# A nanobody against an LprI-like domain from Devosia

The surface covered by the nanobody was a largely helical face of the target, a lysozyme inhibitor LprI-like N-terminal domain-containing protein from Devosia. There, a glutamate-rich stretch led through a short loop into a helix bearing hydrophobic side chains. All structures and binding changes described here were computed rather than measured.

Target sequence: MLKRYLFVLPMLLLISPGQADDVLDELSARSHVPVGELEDILADCETTQMAMNLCAFYDFVEADMNLEKIVQDNAEGMSKTETKAHLDEIAAWRSEAEGECNAAADEEAEGGSMRPMVYSYCMQEKLDQRATEEVEG

Starting nanobody: DVQLVESGGGVVQPGGSLRLSCVASGYTSGINSMGWYRQAPGKEREKVAHIFSNGFINYADSAKGRFTISRDESKNTVYLQMNSLRPEDTAAYYCRAFVLKGMVSYWGQGTLVTVSS

Predicted complex (target, then binder):
């Protein structure tokens, strides 16, 4: 095992903008916006509705990836059958959450431009709550 | 946390006018929308009008053409100008602020509007 202290200089060279930001890469994939453009937009979340939408979407994606990580960690103590059953339970829960957040976005957004922002915050709240439940129980 | 204080309710004759005010304080920068709901005795609370942080306005059908919502951002205040009032507009009127982070509604205590001759 290489000592991290001796490779501090290599770590500084490897620590670049975006290297530790898997959320940004996933957001780029989901939004179809290049990473470089996203970095500029996310630097100021209050400038336009598009910026507010993408900043909310970033938080949603981060919560989603966090839940996935927790579920994967919990699966390390499970059989293959138990893992499949739990993943099916998570998928069913997610489908219900998506329906609820589409309804919330329809109610709390005016027109179409604000809808992605409302949906993203709703999903983030549900994902954070589910993540807490997965850790505690 | 957001605190809301309504004022401007009262008793008015049919065809009259009232202007409701709602002053927000506290974490006002997180508010996505502010607006008015009303609840008549024995009825469910219903949306009347609201204004979003981006300036879009939505009115219930019952309010269109008679009510006007507006905002004074320098005072964190939202107004409801109610014209051509009818007895069916009699209700408790509540101010609501909606904060997207956490999906939380904050409500005022309400102000009573009575339209009767």
């Amino acid at each position: 095992m290489l000592k991290r202290y001796l490779f501090v200089l290599p770590m500084l060279l490897l620590i670049s903008p975006g290297q530790a930001d898997d959320v940004l890469d996933e957001l780029s994939a989901r939004s179809h916006v290049p990473v470089g453009e996203l970095e500029d937009i996310l630097a100021d979340c209050e400038t336009t509705q598009m910026a507010m939408n993408l900043c909310a979407f970033y938080d949603f994606v981060e919560a989603d990836m966090n839940l996935e990580k927790i579920v994967q960690d919990n699966a390390e103590g499970m059989s293959k059958t138990e893992t499949k059953a739990h993943l099916d339970e998570i998928a069913a829960w997610r489908s219900e959450a998506e329906g609820e957040c589409n309804a919330a976005a329809d109610e709390e957004a005016e027109g179409g431009s604000m809808r992605p922002m409302v949906y993203s915050y709703c999903m983030q709240e549900k994902l954070d709550q589910r993540a807490t439940e997965e850790v505690e129980g | 946390d957001v605190q809301l204080v309504e004022s401007g309710g009262g008793v008015v004759q049919p065809g009259g006018s009232l202007r409701l005010s709602c002053v927000a304080s506290g974490y006002t920068s997180g508010i996505n929308s502010m607006g008015w709901y009303r609840q008549a005795p024995g009825k469910e609370r219903e949306k009347v009008a609201h204004i979003f942080s981006n300036g879009f306005i939505n009115y219930a059908d019952s309010a269109k053409g008679r009510f006007t919502i507006s905002r004074d951002e320098s005072k964190n205040t939202v107004y409801l100008q109610m014209n051509s009032l009818r007895p069916e507009d009699t209700a408790a009127y509540y101010c609501r602020a909606f904060v997207l982070k956490g999906m939380v509604s904050y409500w005022g205590q309400g102000t009573l509007v009575t339209v009767s001759s």

Numbering is sequential along each chain. Each step made substitutions in the nanobody and was compared with the reference, the best design up to that point.

## The CDR2 and CDR3 contacts

The first step examined N58K with L100F, which together greatly diminished predicted binding. In the reference, N58 lay against target E110, and L100 against the hydrophobic patch of target M117, V118 and Y121. The variant could not be placed with confidence. A rigid ring may have suited the patch less well than leucine, but neither substitution was isolated.

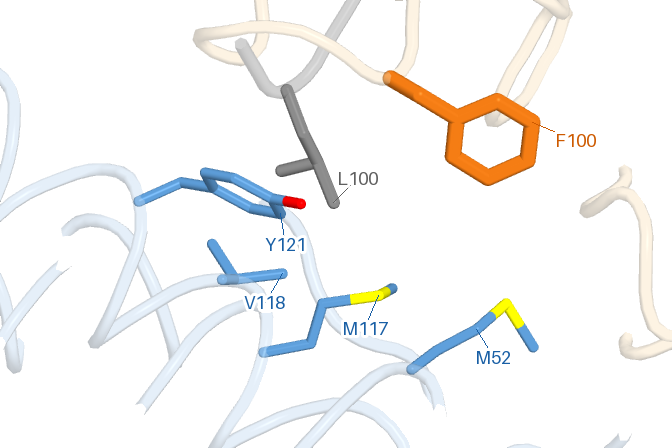
L100F overlaid on the reference pose near target M117, V118 and Y121, with the old side chain gray, the new one orange and target residues blue. Throughout, dashed lines are the polar contacts of just the one model drawn; the text counts only contacts that most of the models share.

The sequence containing F56Y and F98E was modelled to bind far more loosely, and gave no reliable pose. F56 had rested on target E110 and F98 on target E108. Glutamate at 98 would bring like charges together, a plausible but unproven cause.

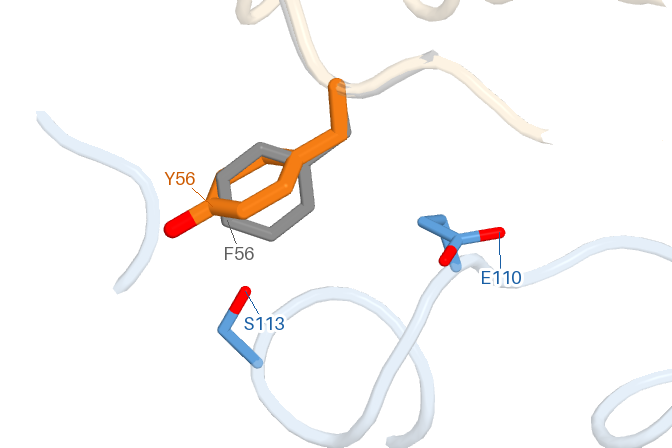
F56Y overlaid on the reference pose, with target E110 and S113.

Taken alone, I57P was expected to bind less tightly than the reference. I57 only grazed target E110, so its contacts did not explain the result, and the variant's pose was uncertain. Proline may have distorted the CDR2 backbone.

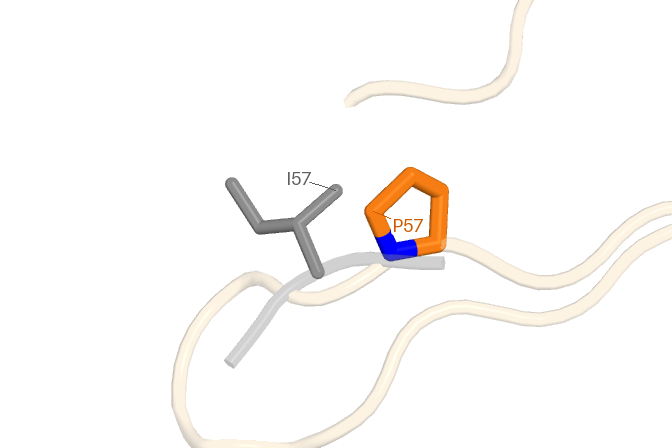
I57P, with no target residue close enough to draw.

For F56Y by itself, predicted affinity declined. Tyrosine added only a hydroxyl to the ring beside target E110, and without a dependable pose the cause remained unclear. The loss was milder than in the earlier pair, suggesting that F98E had added harm there.

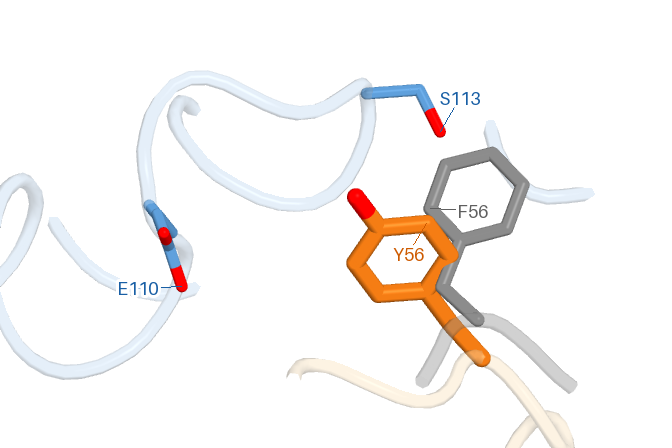
F56Y beside target E110 and S113.

F52R was examined next and sharply diminished computed binding. F52 had lain across target E108, A109, E110 and M114, and the variant had no convincing placement. Despite the nearby acids, this position appeared to need a flat hydrophobic surface more than a positive charge.

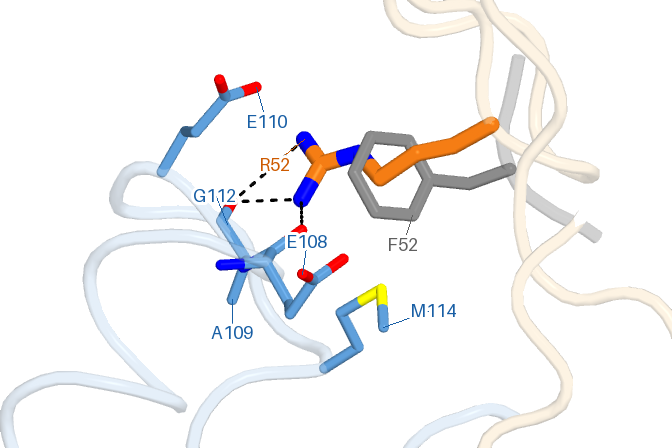
F52R among target E108, A109, E110, G112 and M114.

The sequence containing N54Y was predicted to bind much more loosely. N54 had hydrogen-bonded to target Q49 and touched target M114. No trustworthy pose emerged, perhaps because tyrosine was too large to reproduce the short amide's bond.

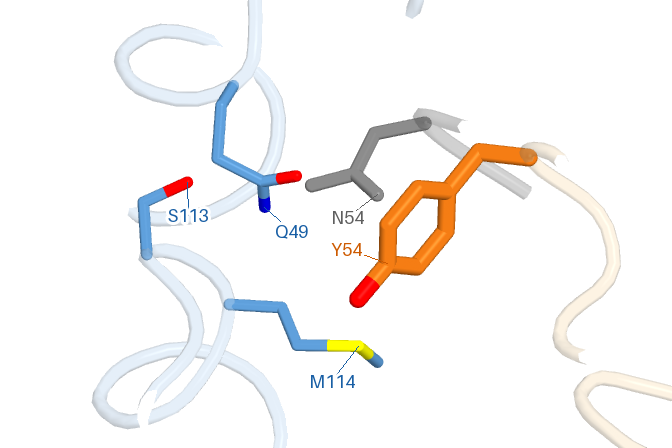
N54Y near target Q49, S113 and M114.

On its own, M103I was expected to bind far less tightly than the reference. M103 had reached target Y121 and C122, whereas the variant's position was unresolved. Isoleucine is also hydrophobic, so its shorter reach and branching near the backbone were the likelier problems.

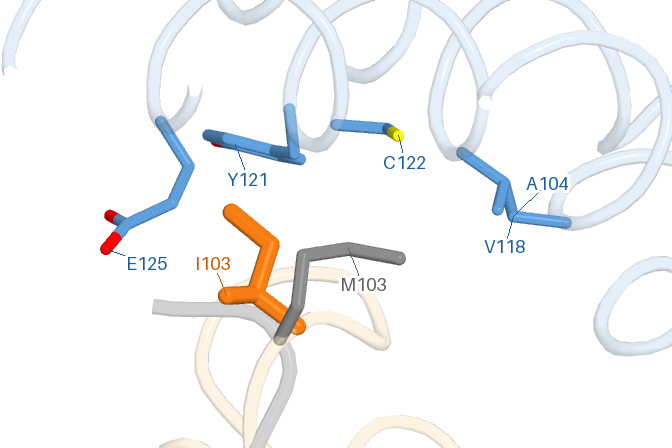
M103I overlaid on the reference pose, with target A104, V118, Y121, C122 and E125.

## Around target E108

For N32D with R96G, predicted affinity fell steeply and no credible pose remained. N32, in CDR1, had brushed target E108, M114 and M117, while R96 formed a salt bridge with that same glutamate. The pair removed a positive partner and added a negative neighbour, either of which could have been costly. The starting design remained the reference.

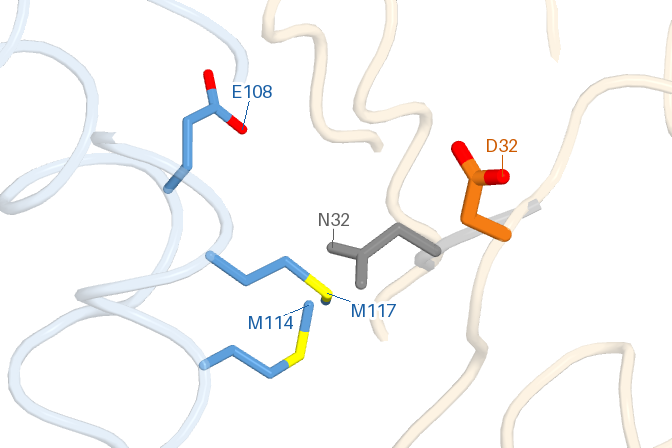
N32D near target E108, M114 and M117.

## The target loop and the binder's periphery

The following step examined F56E, which greatly enhanced predicted binding. Where phenylalanine had leaned on target E110, glutamate lay against target G112 and S113 and hydrogen-bonded to both the backbone and side chain of S113. Target E110 gained a salt bridge with binder K47 and a hydrogen bond with binder H50, although binder N54 and M103 lost contact with target M114 and C122, respectively. A carboxylate accepts hydrogen bonds well, which probably suited this polar loop. F56E was carried forward.

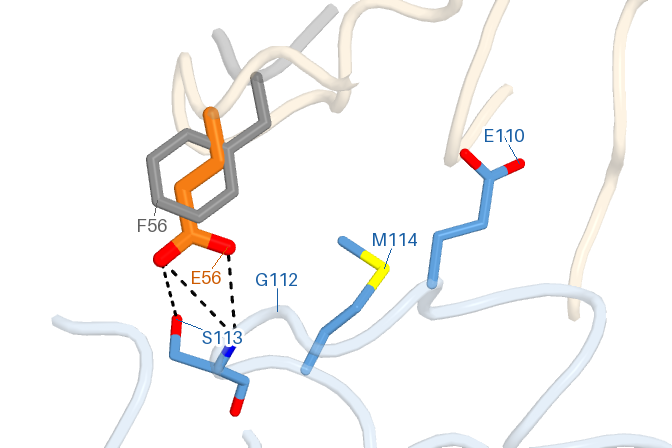
F56E with target E110, G112, S113 and M114.

The sequence containing S105A was modelled to bind with essentially unchanged tightness. Neither residue at 105 touched the target consistently. The backbone hydrogen bond of binder G102 moved from target Y121 to E125, M103 regained target C122, and E56 lost target G112, with no evident net benefit. The reference was retained.

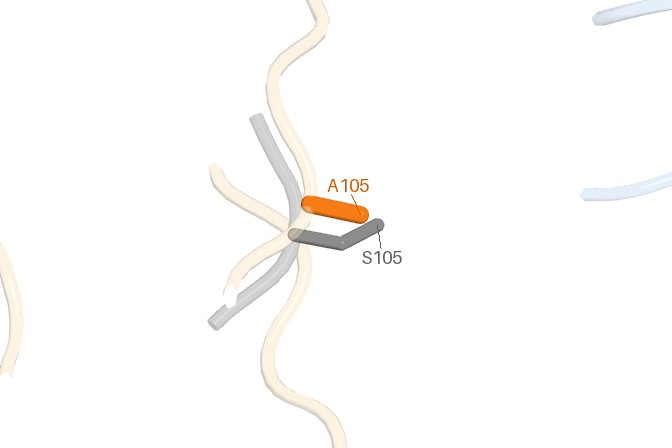
S105A, with no target residue within drawing range.

Taken together, S53T and N58G were expected to bind more tightly than the reference. S53 had skimmed target M114, and threonine made no lasting contact. N58 had lain against target E110 and bonded to its backbone, whereas glycine hardly reached it. Binder K47, H50 and F52 also gave up interactions with that glutamate, while M103 recovered target C122. These mostly lost contacts did not explain the gain, though glycine may have let CDR2 settle more comfortably. Both substitutions entered the reference.

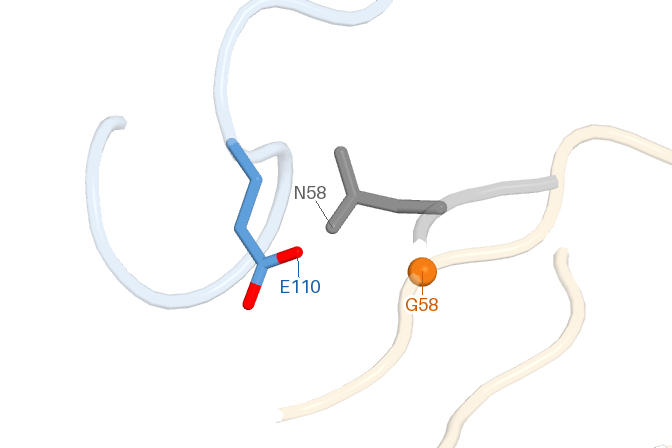
N58G beside target E110.

When S105A was tried on this new reference, predicted affinity held steady. Position 105 again had no stable target contact, so its hydroxyl seemed dispensable. Serine was kept.

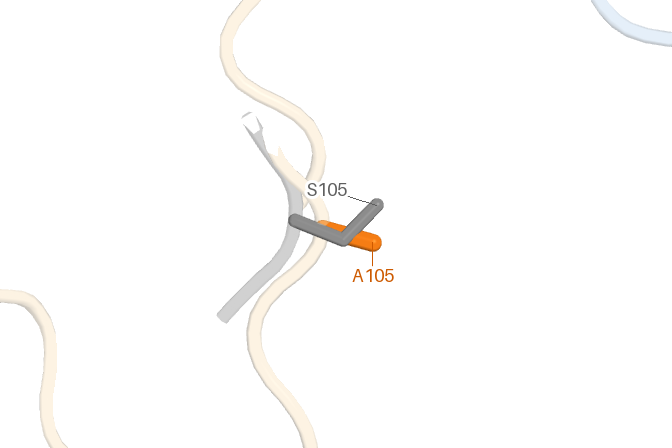
S105A in the new background, with no target residue near enough to show.

H50R and E56T were then examined together and severely diminished computed binding. H50 had lain against target E110, and E56 had bonded to target S113. The variant lacked a reliable pose. Threonine may have been too short for those bonds, or arginine too bulky, and the step could not distinguish the two.

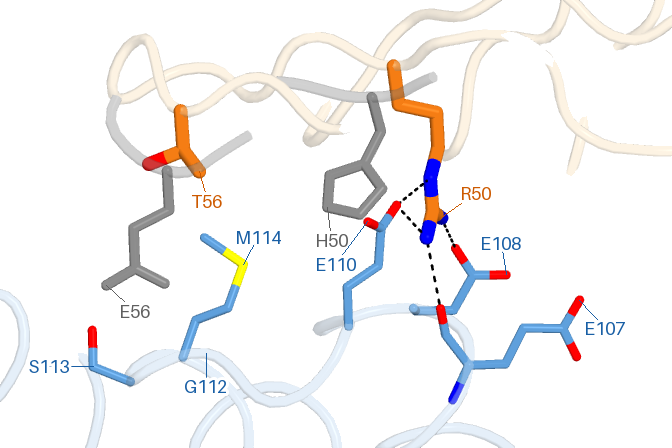
H50R and E56T with target E107, E108, E110, G112, S113 and M114.

## The hydrophobic helix and the edges of the site

The sequence containing E56F and M103E was predicted to bind far more loosely, with no well-defined pose. Phenylalanine could not keep the side-chain hydrogen bonds to target S113, and glutamate put a charge where methionine had met target Y121 and C122. The earlier gain from F56E implicated the reversal, leaving the share of M103E unknown.

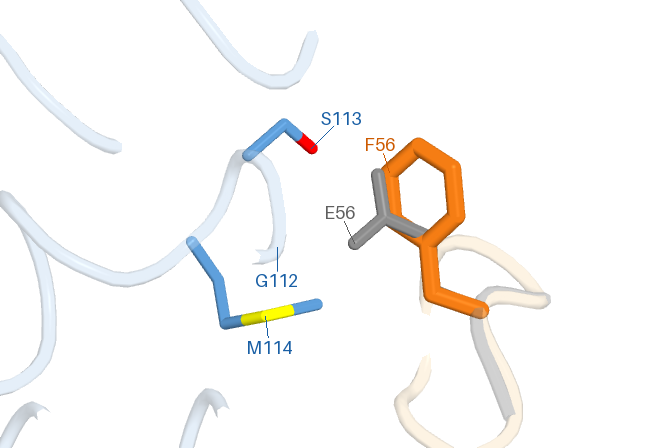
E56F overlaid on the reference pose, with target G112, S113 and M114.

Taken alone, M103W was expected to bind more tightly than the reference. Tryptophan kept methionine's contacts with target Y121 and C122 and extended to target A104, V118 and E125. Binder K101 also gained a salt bridge with target D59. The broad indole probably filled space that methionine only partly occupied and isoleucine could not span. M103W was carried forward.

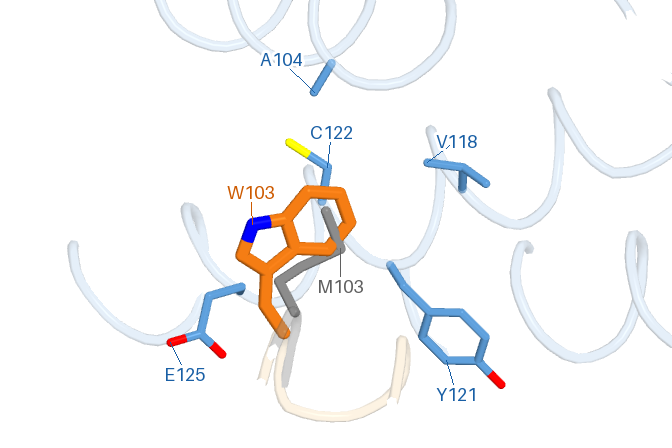
M103W among target A104, V118, Y121, C122 and E125.

For the reversal T53S, predicted affinity was about the same. Neither residue made a persistent target contact. This suggested that N58G had supplied the earlier paired gain, although the background had since changed. Threonine stayed.

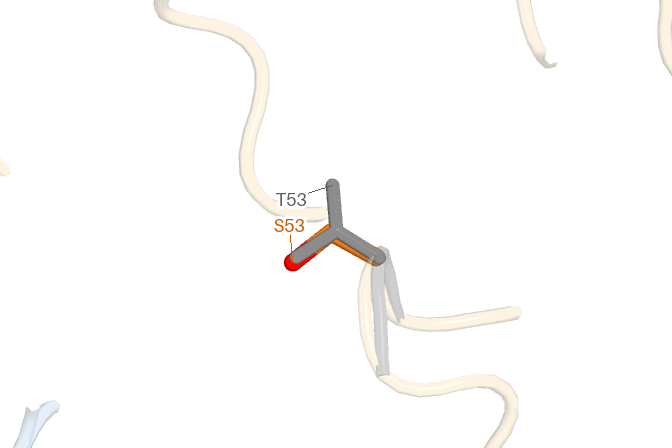
T53S, with no target residue close enough to appear.

N54L was examined with K101L, and modelled binding was greatly diminished. N54 had hydrogen-bonded to target Q49 and S113, while K101 paired with target D59 and lay along target Y121. Leucine could supply neither polar interaction, a likely reason why no confident placement was found, but the two effects were not separated.

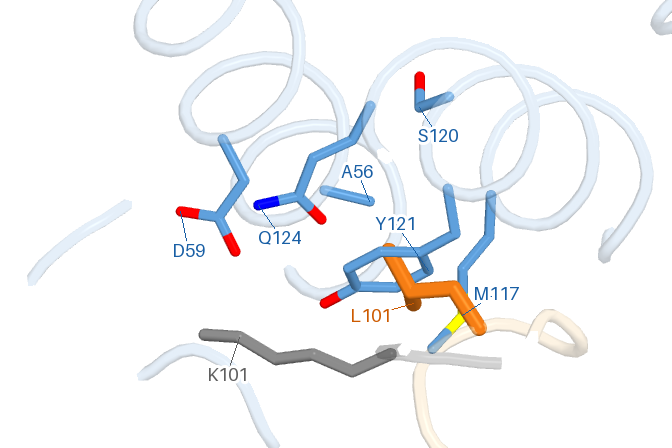
K101L overlaid on the reference pose near target D59, M117, Y121 and Q124.

## What the target wants from a binder

The best design carried S53T, F56E, N58G and M103W. It had a confidently modelled interface and was predicted to bind far better than the starting nanobody.

Final nanobody: DVQLVESGGGVVQPGGSLRLSCVASGYTSGINSMGWYRQAPGKEREKVAHIFTNGEIGYADSAKGRFTISRDESKNTVYLQMNSLRPEDTAAYYCRAFVLKGWVSYWGQGTLVTVSS

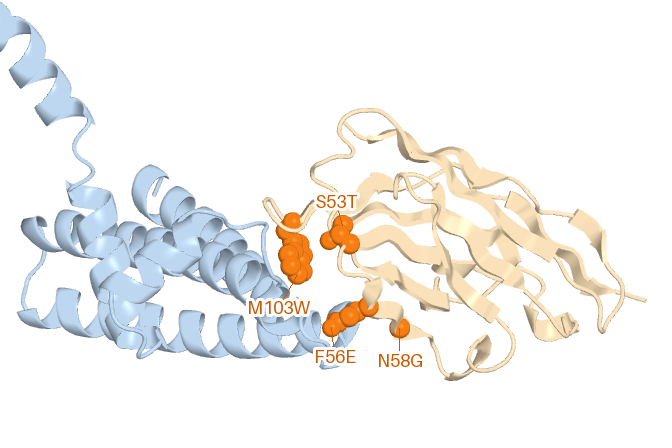
The final complex, with the target pale blue, the binder pale orange and side chains that differ from the start as orange spheres.

The predictions favored a hydrophobic centre with polar anchors around it. In the binder, the centre comprised phenylalanine at 52 against target A109, M114 and V118, leucine at 100 on target M117, V118 and Y121, and a broad aromatic residue at 103 over target Y121 and C122. The polar loop favored glutamate at 56, bonded to target S113, alongside a small amide at 54 reaching target Q49. Binder R96 and K101 matched target E108 and D59, and F98 lay against target E108, although these three were changed only in pairs. Glycine appeared preferable at 58, while the small exchanges at 53 and 105 mattered little.

The predictions argued against arginine at 52, tyrosine at 54, aromatic rings at 56, proline at 57 and isoleucine at 103. Less certainly, they disfavored placing new acids beside target E108 or removing the binder's salt bridges.